Engineer: The target is the chi subunit of DNA polymerase III from Chlamydiia, or possibly one domain of it.

Its sequence: MQKPNIIFIPVFSNQQKLGSICHYIQHHFEVGDNVLVVAPNEQATRYIDELLWKFSPESFLPHIASNTPSSEKVVITSVAQNLNQALVLINLCAEVSPIAEHFNVVYELYDQTHPEKLAQSQRRQQIYTSKQFTIVHSAALK

The starting 80-residue minibinder: NIEEELEEAFEQFLIKLEKFFKYFEEQAEEILENAGEVSEEEFEEKIENLQELFVKWFKTLIKYYIEAVEEVIEEEEENQ

Predicted starting complex, target first:
Amino acid sequence: MQKPNIIFIPVFSNQQKLGSICHYIQHHFEVGDNVLVVAPNEQATRYIDELLWKFSPESFLPHIASNTPSSEKVVITSVAQNLNQALVLINLCAEVSPIAEHFNVVYELYDQTHPEKLAQSQRRQQIYTSKQFTIVHSAALK
Amino acid sequence: NIEEELEEAFEQFLIKLEKFFKYFEEQAEEILENAGEVSEEEFEEKIENLQELFVKWFKTLIKYYIEAVEEVIEEEEENQ
Repeated sequence: MQKPNIIFIPVFSNQQKLGSICHYIQHHFEVGDNVLVVAPNEQATRYIDELLWKFSPESFLPHIASNTPSSEKVVITSVAQNLNQALVLINLCAEVSPIAEHFNVVYELYDQTHPEKLAQSQRRQQIYTSKQFTIVHSAALK
Repeated sequence: NIEEELEEAFEQFLIKLEKFFKYFEEQAEEILENAGEVSEEEFEEKIENLQELFVKWFKTLIKYYIEAVEEVIEEEEENQ
């Protein structure tokens, strides 16, 4: 019972990818969950940080980009550490997260915007399957 | 027209600002409600952190409002 549900989010364009990331962060924040977003590097972390300030003209989504522990409910980081005691992980890295087992839910991009991204997504799915994680593909966001 | 676009940008900024103030009000209330369960030092640290975030995020909101206004003005100048 300790393994997370792995949710693959199908994305077919960059706009849909960014919208999906923002949507799931916003959703979990609104229901009171702590969310950890792990990006592949600091440049990606800064991009997501800026994106969350701007993704909806009327939205306000409290968050912080940090590589050290934080009490904020939404943390964007480039280190594979659970910095805010989150139970929700959003993985933006090409590889499966080494800390994935410590979460209740892990969101993965099923990225169909480019053949290489799709191949990376399929490899992540294969790894989760080999480790007997429960995998679900969500509906695509319109 | 440029006037309508500037007004819309300001109205969207005010909506976001209202949510910003509501968030900090809620955080302050939570700290006060839990004050008896933490040390005086921990309480003071939480208040100081909240104040730092308030200033940082307020400046961020202003920055992005200004950028929105600048984009409207730049588009009008390009179309002239």

Where do they meet?

Analyst: Two binder helices cover the target's helical Trp53 and Lys54, its loop from Ser56 to His63, and Glu72 in another loop. All structures and binding effects here are computational judgments from a model, not measurements.

Engineer: So if I introduce K19A and W57Y, does binding go down?

Analyst: No, it is predicted to go up, making this mutant the incumbent, our best so far. On binder helix 1, Ala19 trades a hydrogen bond to the target's Glu58 backbone for contact with its Phe60. On helix 2, Tyr57 adds hydrogen bonds to target Glu72 and the His63 backbone. Those may help, but the mutations share the credit.

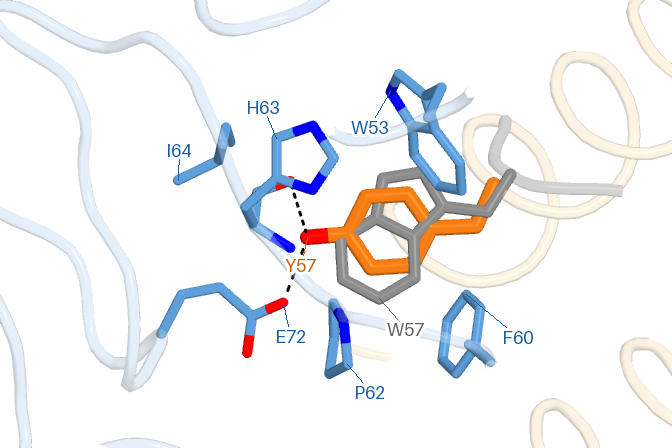
W57Y beside target Trp53, Phe60, Pro62, His63 and Glu72, with the old side chain gray, the new orange and the target blue. Each close-up shows one of several predicted models, with close polar atoms joined by dashes; the text follows the consensus of the predictions, so the two can differ.

Engineer: Would Q12N be considered an affinity-maturing change?

Analyst: Yes, predicted affinity matures, and Asn12 stays in helix 1. Both amides rest against target Pro57. The shorter may fit better, though the contacts don't explain the gain.

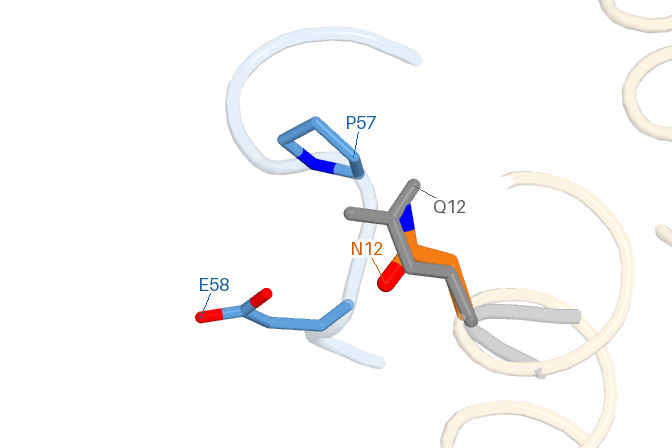
Q12N beside target Pro57 and Glu58.

Engineer: True or false: with A19K and T60K, the binder no longer binds as well as the incumbent.

Analyst: False; it is expected to bind about as well, so the incumbent stands. Binder Lys19 regains its hydrogen bond to the target's Glu58 backbone, while position 60 on helix 2 touches target Trp53 as either threonine or lysine.

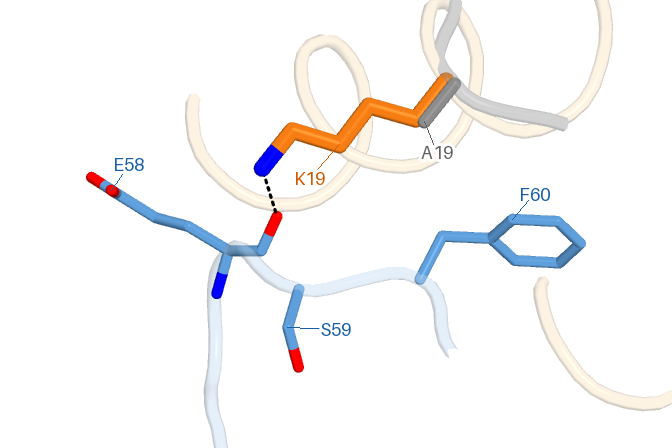
A19K beside target Glu58, Ser59 and Phe60.

Engineer: Would the binder bind better or worse after Y57E?

Analyst: Worse, by prediction. Binder Tyr57 touches target Trp53, Phe60, Pro62, His63 and Glu72; glutamate keeps only the Trp53 contact and loses both hydrogen bonds. It also puts negative charge near target Glu72, probably adding repulsion to the loss of the ring.

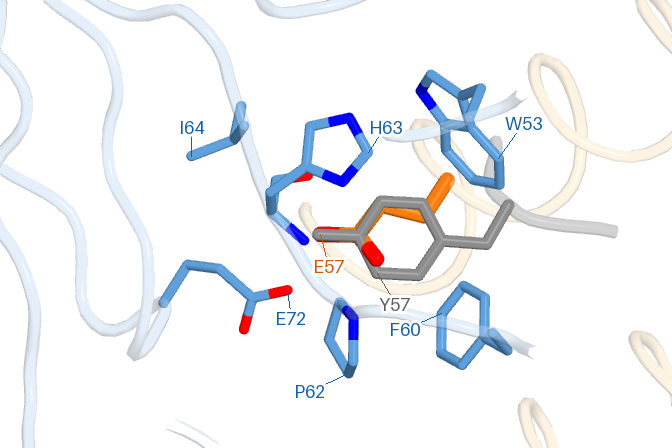
Y57E among target Trp53, Phe60, Pro62, His63 and Glu72.

Engineer: Does the mutant with N12F and T60K represent an improvement in binding?

Analyst: No, a large predicted regression. Binder Phe12 reaches target Ser56 as well as Pro57, and binder Lys60 still meets target Trp53. Elsewhere, binder Tyr23 loses its hydrogen bond to target Glu72, and binder Leu61 leaves target Phe60. Since T60K is tolerated alongside A19K, I suspect the bulky phenylalanine, but it isn't isolated.

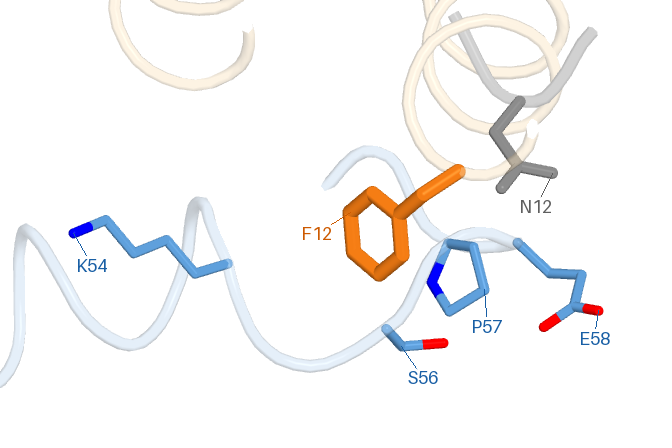
N12F beside target Lys54, Ser56, Pro57 and Glu58.

Engineer: I need a binder at least as good as the incumbent. Does I15K with T60E clear that bar?

Analyst: Yes, it surpasses it in predicted binding, and both mutations carry forward. On helix 1, Lys15 keeps isoleucine's contact with target Glu58 and adds a salt bridge. Binder Glu60 lies against target Trp53, as threonine does. The charge pairing is a plausible cause, though either mutation could contribute.

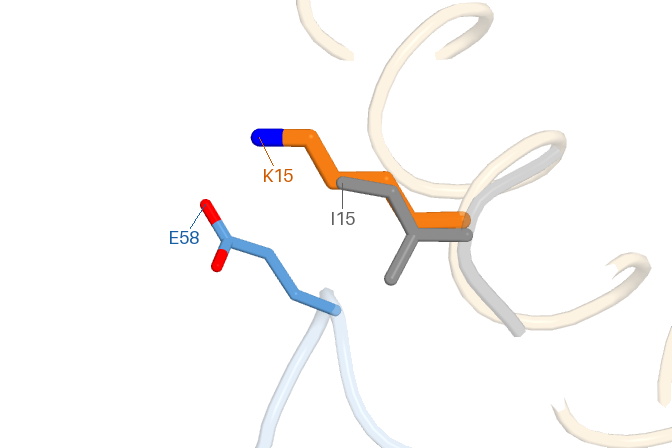
I15K beside target Glu58.

Engineer: If I now introduce A19K alone, does binding go down?

Analyst: No, it is predicted to hold steady, and Ala19 stays. Lysine keeps the contact with target Phe60 and adds a hydrogen bond to the target's Glu58 backbone, apparently worth little.

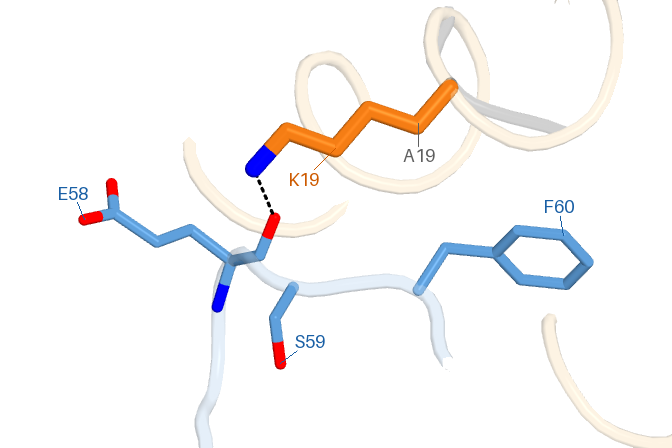
A19K near target Glu58, Ser59 and Phe60.

Engineer: Would A19K together with Y57W mature affinity?

Analyst: No, computed affinity erodes sharply. Binder Lys19 meets target Ser59 instead of Phe60, and binder Trp57 lacks tyrosine's hydrogen bond to the target's His63 backbone. Binder Lys16 and Tyr23 also lose hydrogen bonds, to target Trp53 and Glu72 respectively. A19K alone is neutral, so the larger ring seems responsible, at least in this combination.

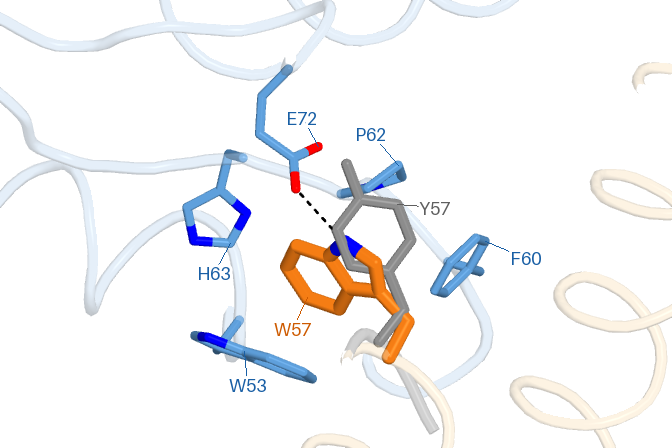
Y57W among target Trp53, Phe60, Pro62, His63 and Glu72, with the old binder laid onto the new pose.

Engineer: True or false: F20I with L53Q binds less well than the incumbent.

Analyst: True, predicted binding is weaker. On helix 1, Ile20 touches target Trp53 as well as Phe60. On helix 2, Gln53 replaces leucine's packing against target Glu72 with a hydrogen bond, while binder Tyr23 loses its own bond to that glutamate. Competition there, or the missing ring at binder position 20, could explain it.

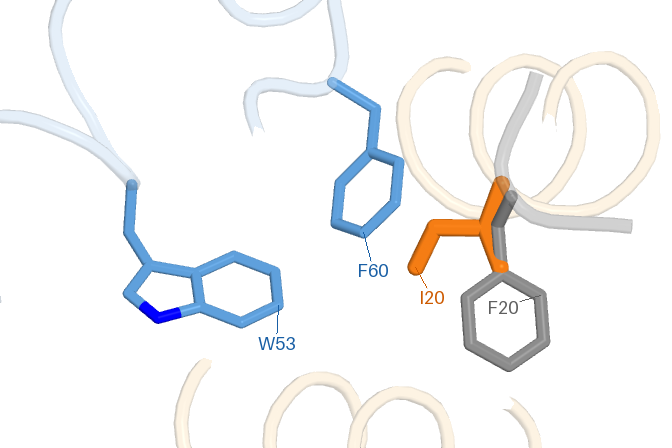
F20I beside target Trp53 and Phe60.

Engineer: Would binding be better or worse after N49Y, Y57W and L61I?

Analyst: Better, as modelled, and all three helix 2 mutations join the incumbent. Binder Asn49 only grazes target Ser71, whereas the longer Tyr49 hydrogen-bonds to target Glu72. Binder Trp57 gives up tyrosine's hydrogen bonds but still covers target Trp53, Phe60 and Pro62. Binder Ile61 touches target Phe60 in addition to Trp53. Tryptophan's value at position 57 thus seems to depend on the surrounding binder residues.

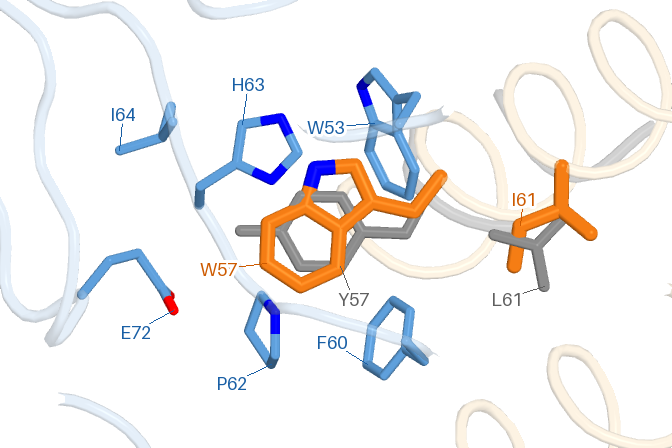
Y57W and L61I among target Trp53, Phe60, Pro62, His63 and Glu72.

Engineer: Is the mutant with E18Q and E75D an improvement?

Analyst: No; predicted binding is neither better nor worse, so neither is kept. Binder positions 18, on helix 1, and 75, on helix 2, make no lasting target contact before or after.

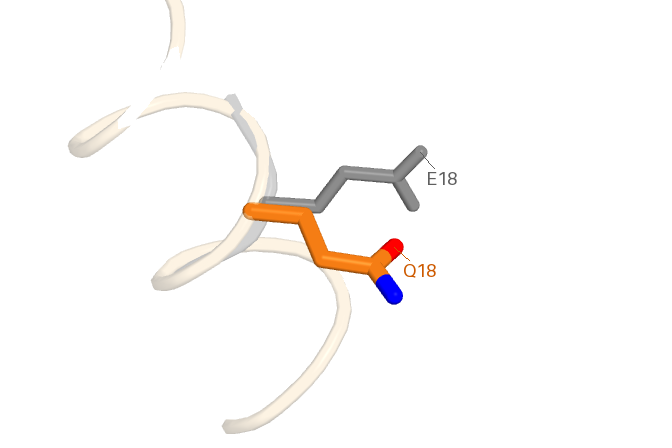
E18Q, with no target residue close enough to draw.

Engineer: I need to at least match the incumbent. Does N12S with I61L manage that?

Analyst: No, it is predicted to fall far short. Binder Ser12 swaps packing against target Pro57 and Glu58 for a hydrogen bond to that proline's backbone. Binder Leu61 still touches target Trp53 and Phe60, but binder Lys16 loses its backbone hydrogen bond with target Glu58 and its contact with target Phe60. The binder may be seated differently. Leucine serves in earlier incumbents, so any harm from it would depend on context.

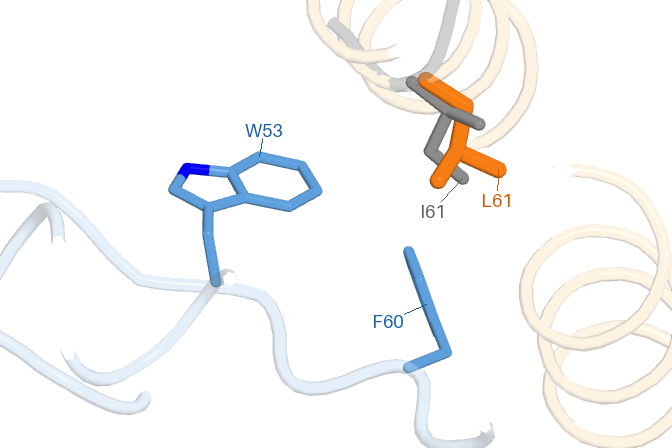
I61L beside target Trp53 and Phe60, with the old binder laid onto the new pose.

Engineer: So if I introduce K16H and Y23H, does binding go down?

Analyst: Yes, predicted binding drops steeply. In the incumbent's helix 1, Lys16 hydrogen-bonds to the target backbone at Trp53, Ser56 and Ser59, while Tyr23 lies against target Phe60 and Pro62 and bonds to its Glu72. Histidines are shorter and mostly uncharged, so they probably cannot do these jobs. The mutant can't be placed reliably, leaving its contacts unknown.

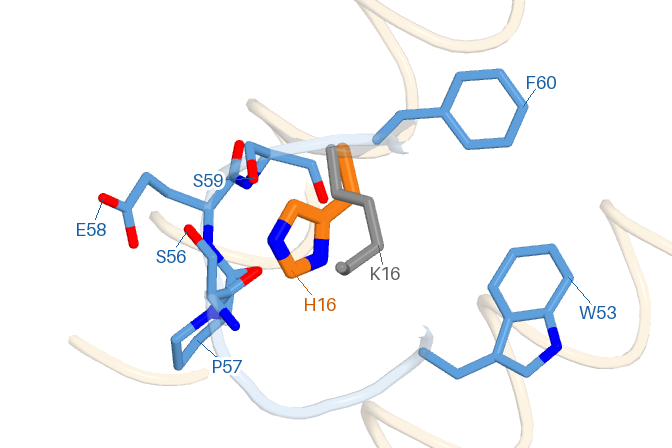
K16H near target Trp53 and Ser56 through Phe60, with the mutant laid onto the earlier pose.

Engineer: Would A19K count as affinity-maturing in this incumbent?

Analyst: No, expected affinity stays flat, and Ala19 remains. Alanine only brushes target Phe60; lysine again bonds to the target's Glu58 backbone. Perhaps the cost of ordering a flexible side chain cancels the benefit.

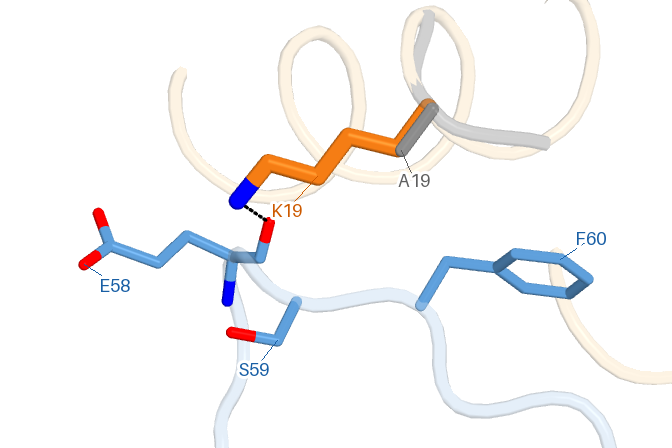
A19K alongside target Glu58, Ser59 and Phe60.

Engineer: True or false: with A68D, the binder no longer binds as well as the incumbent.

Analyst: False; predicted binding is about equal, and the incumbent stays. Neither alanine nor aspartate at this helix 2 position holds a contact with the target, so the charge probably goes unfelt.

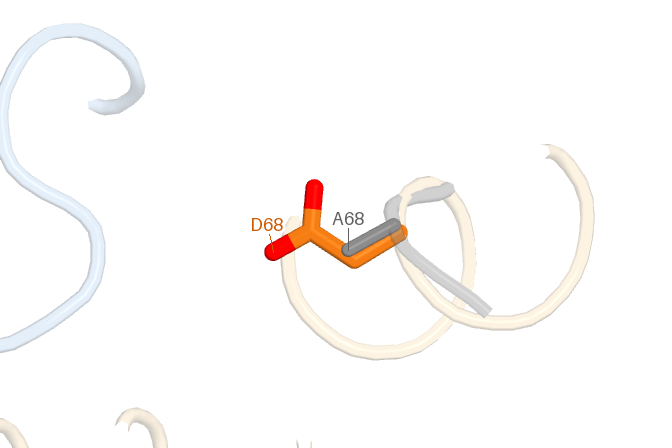
A68D, with no target residue close enough to draw.

Engineer: Would the binder bind better or worse after F13R and I61V?

Analyst: Far worse, the prediction says. In the incumbent, Phe13 on helix 1 skims target Pro57, and binder Ile61 sits against target Trp53 and Phe60. Valine may underfill that space, and arginine may disturb the binder's own packing. The mutant's placement is too uncertain for contacts to settle it.

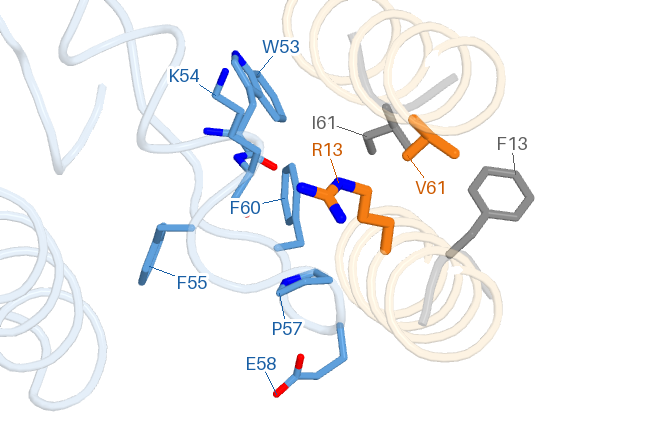
I61V and F13R near target Trp53, Pro57 and Phe60, with the mutant laid onto the earlier pose.

Engineer: Which design is best overall?

Analyst: The incumbent carrying Q12N, I15K, K19A, N49Y, T60E and L61I, with position 57 back at its original tryptophan. It is predicted to bind far better than the start, with a confidently modelled interface.

Its sequence: NIEEELEEAFENFLKKLEAFFKYFEEQAEEILENAGEVSEEEFEEKIEYLQELFVKWFKEIIKYYIEAVEEVIEEEEENQ

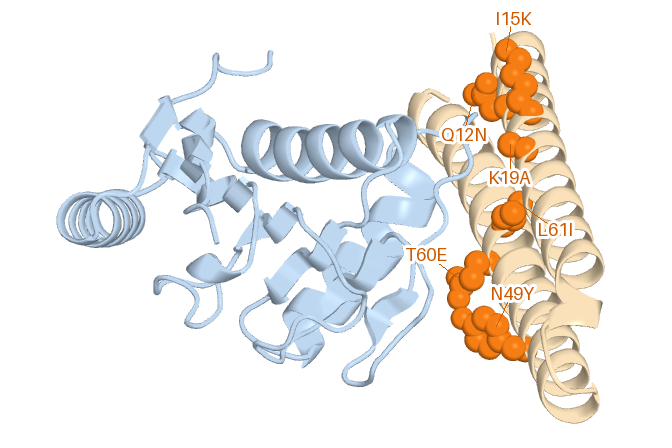
The whole final complex, with the target pale blue, the binder pale orange and side chains that differ from the start as orange spheres.

Engineer: What does this target want from a binder?

Analyst: The predictions favor aromatic and hydrophobic cover for target Trp53, Phe60 and Pro62, supplied by binder Phe20, Tyr23, Trp57, Ile61 and Tyr64. Binder position 57 suits an aromatic ring: tyrosine, or tryptophan accompanied by Tyr49 and Ile61.

Around that core, they favor binder Lys16 reaching the target's backbone, and binder tyrosines 23 and 49 bonding to target Glu72. A small amide suits binder position 12. Binder Lys15 and Glu60 are favored as a pair, though the salt bridge to target Glu58 is absent from the final model.

The predictions argue against glutamate at binder position 57 and, with blame less certain because the mutations come paired, against histidines at 16 and 23, phenylalanine or serine at 12, F20I with L53Q, and F13R with I61V. They offer little reward for lysine at binder position 19, or for the mutations tried away from the interface at 18, 68 and 75.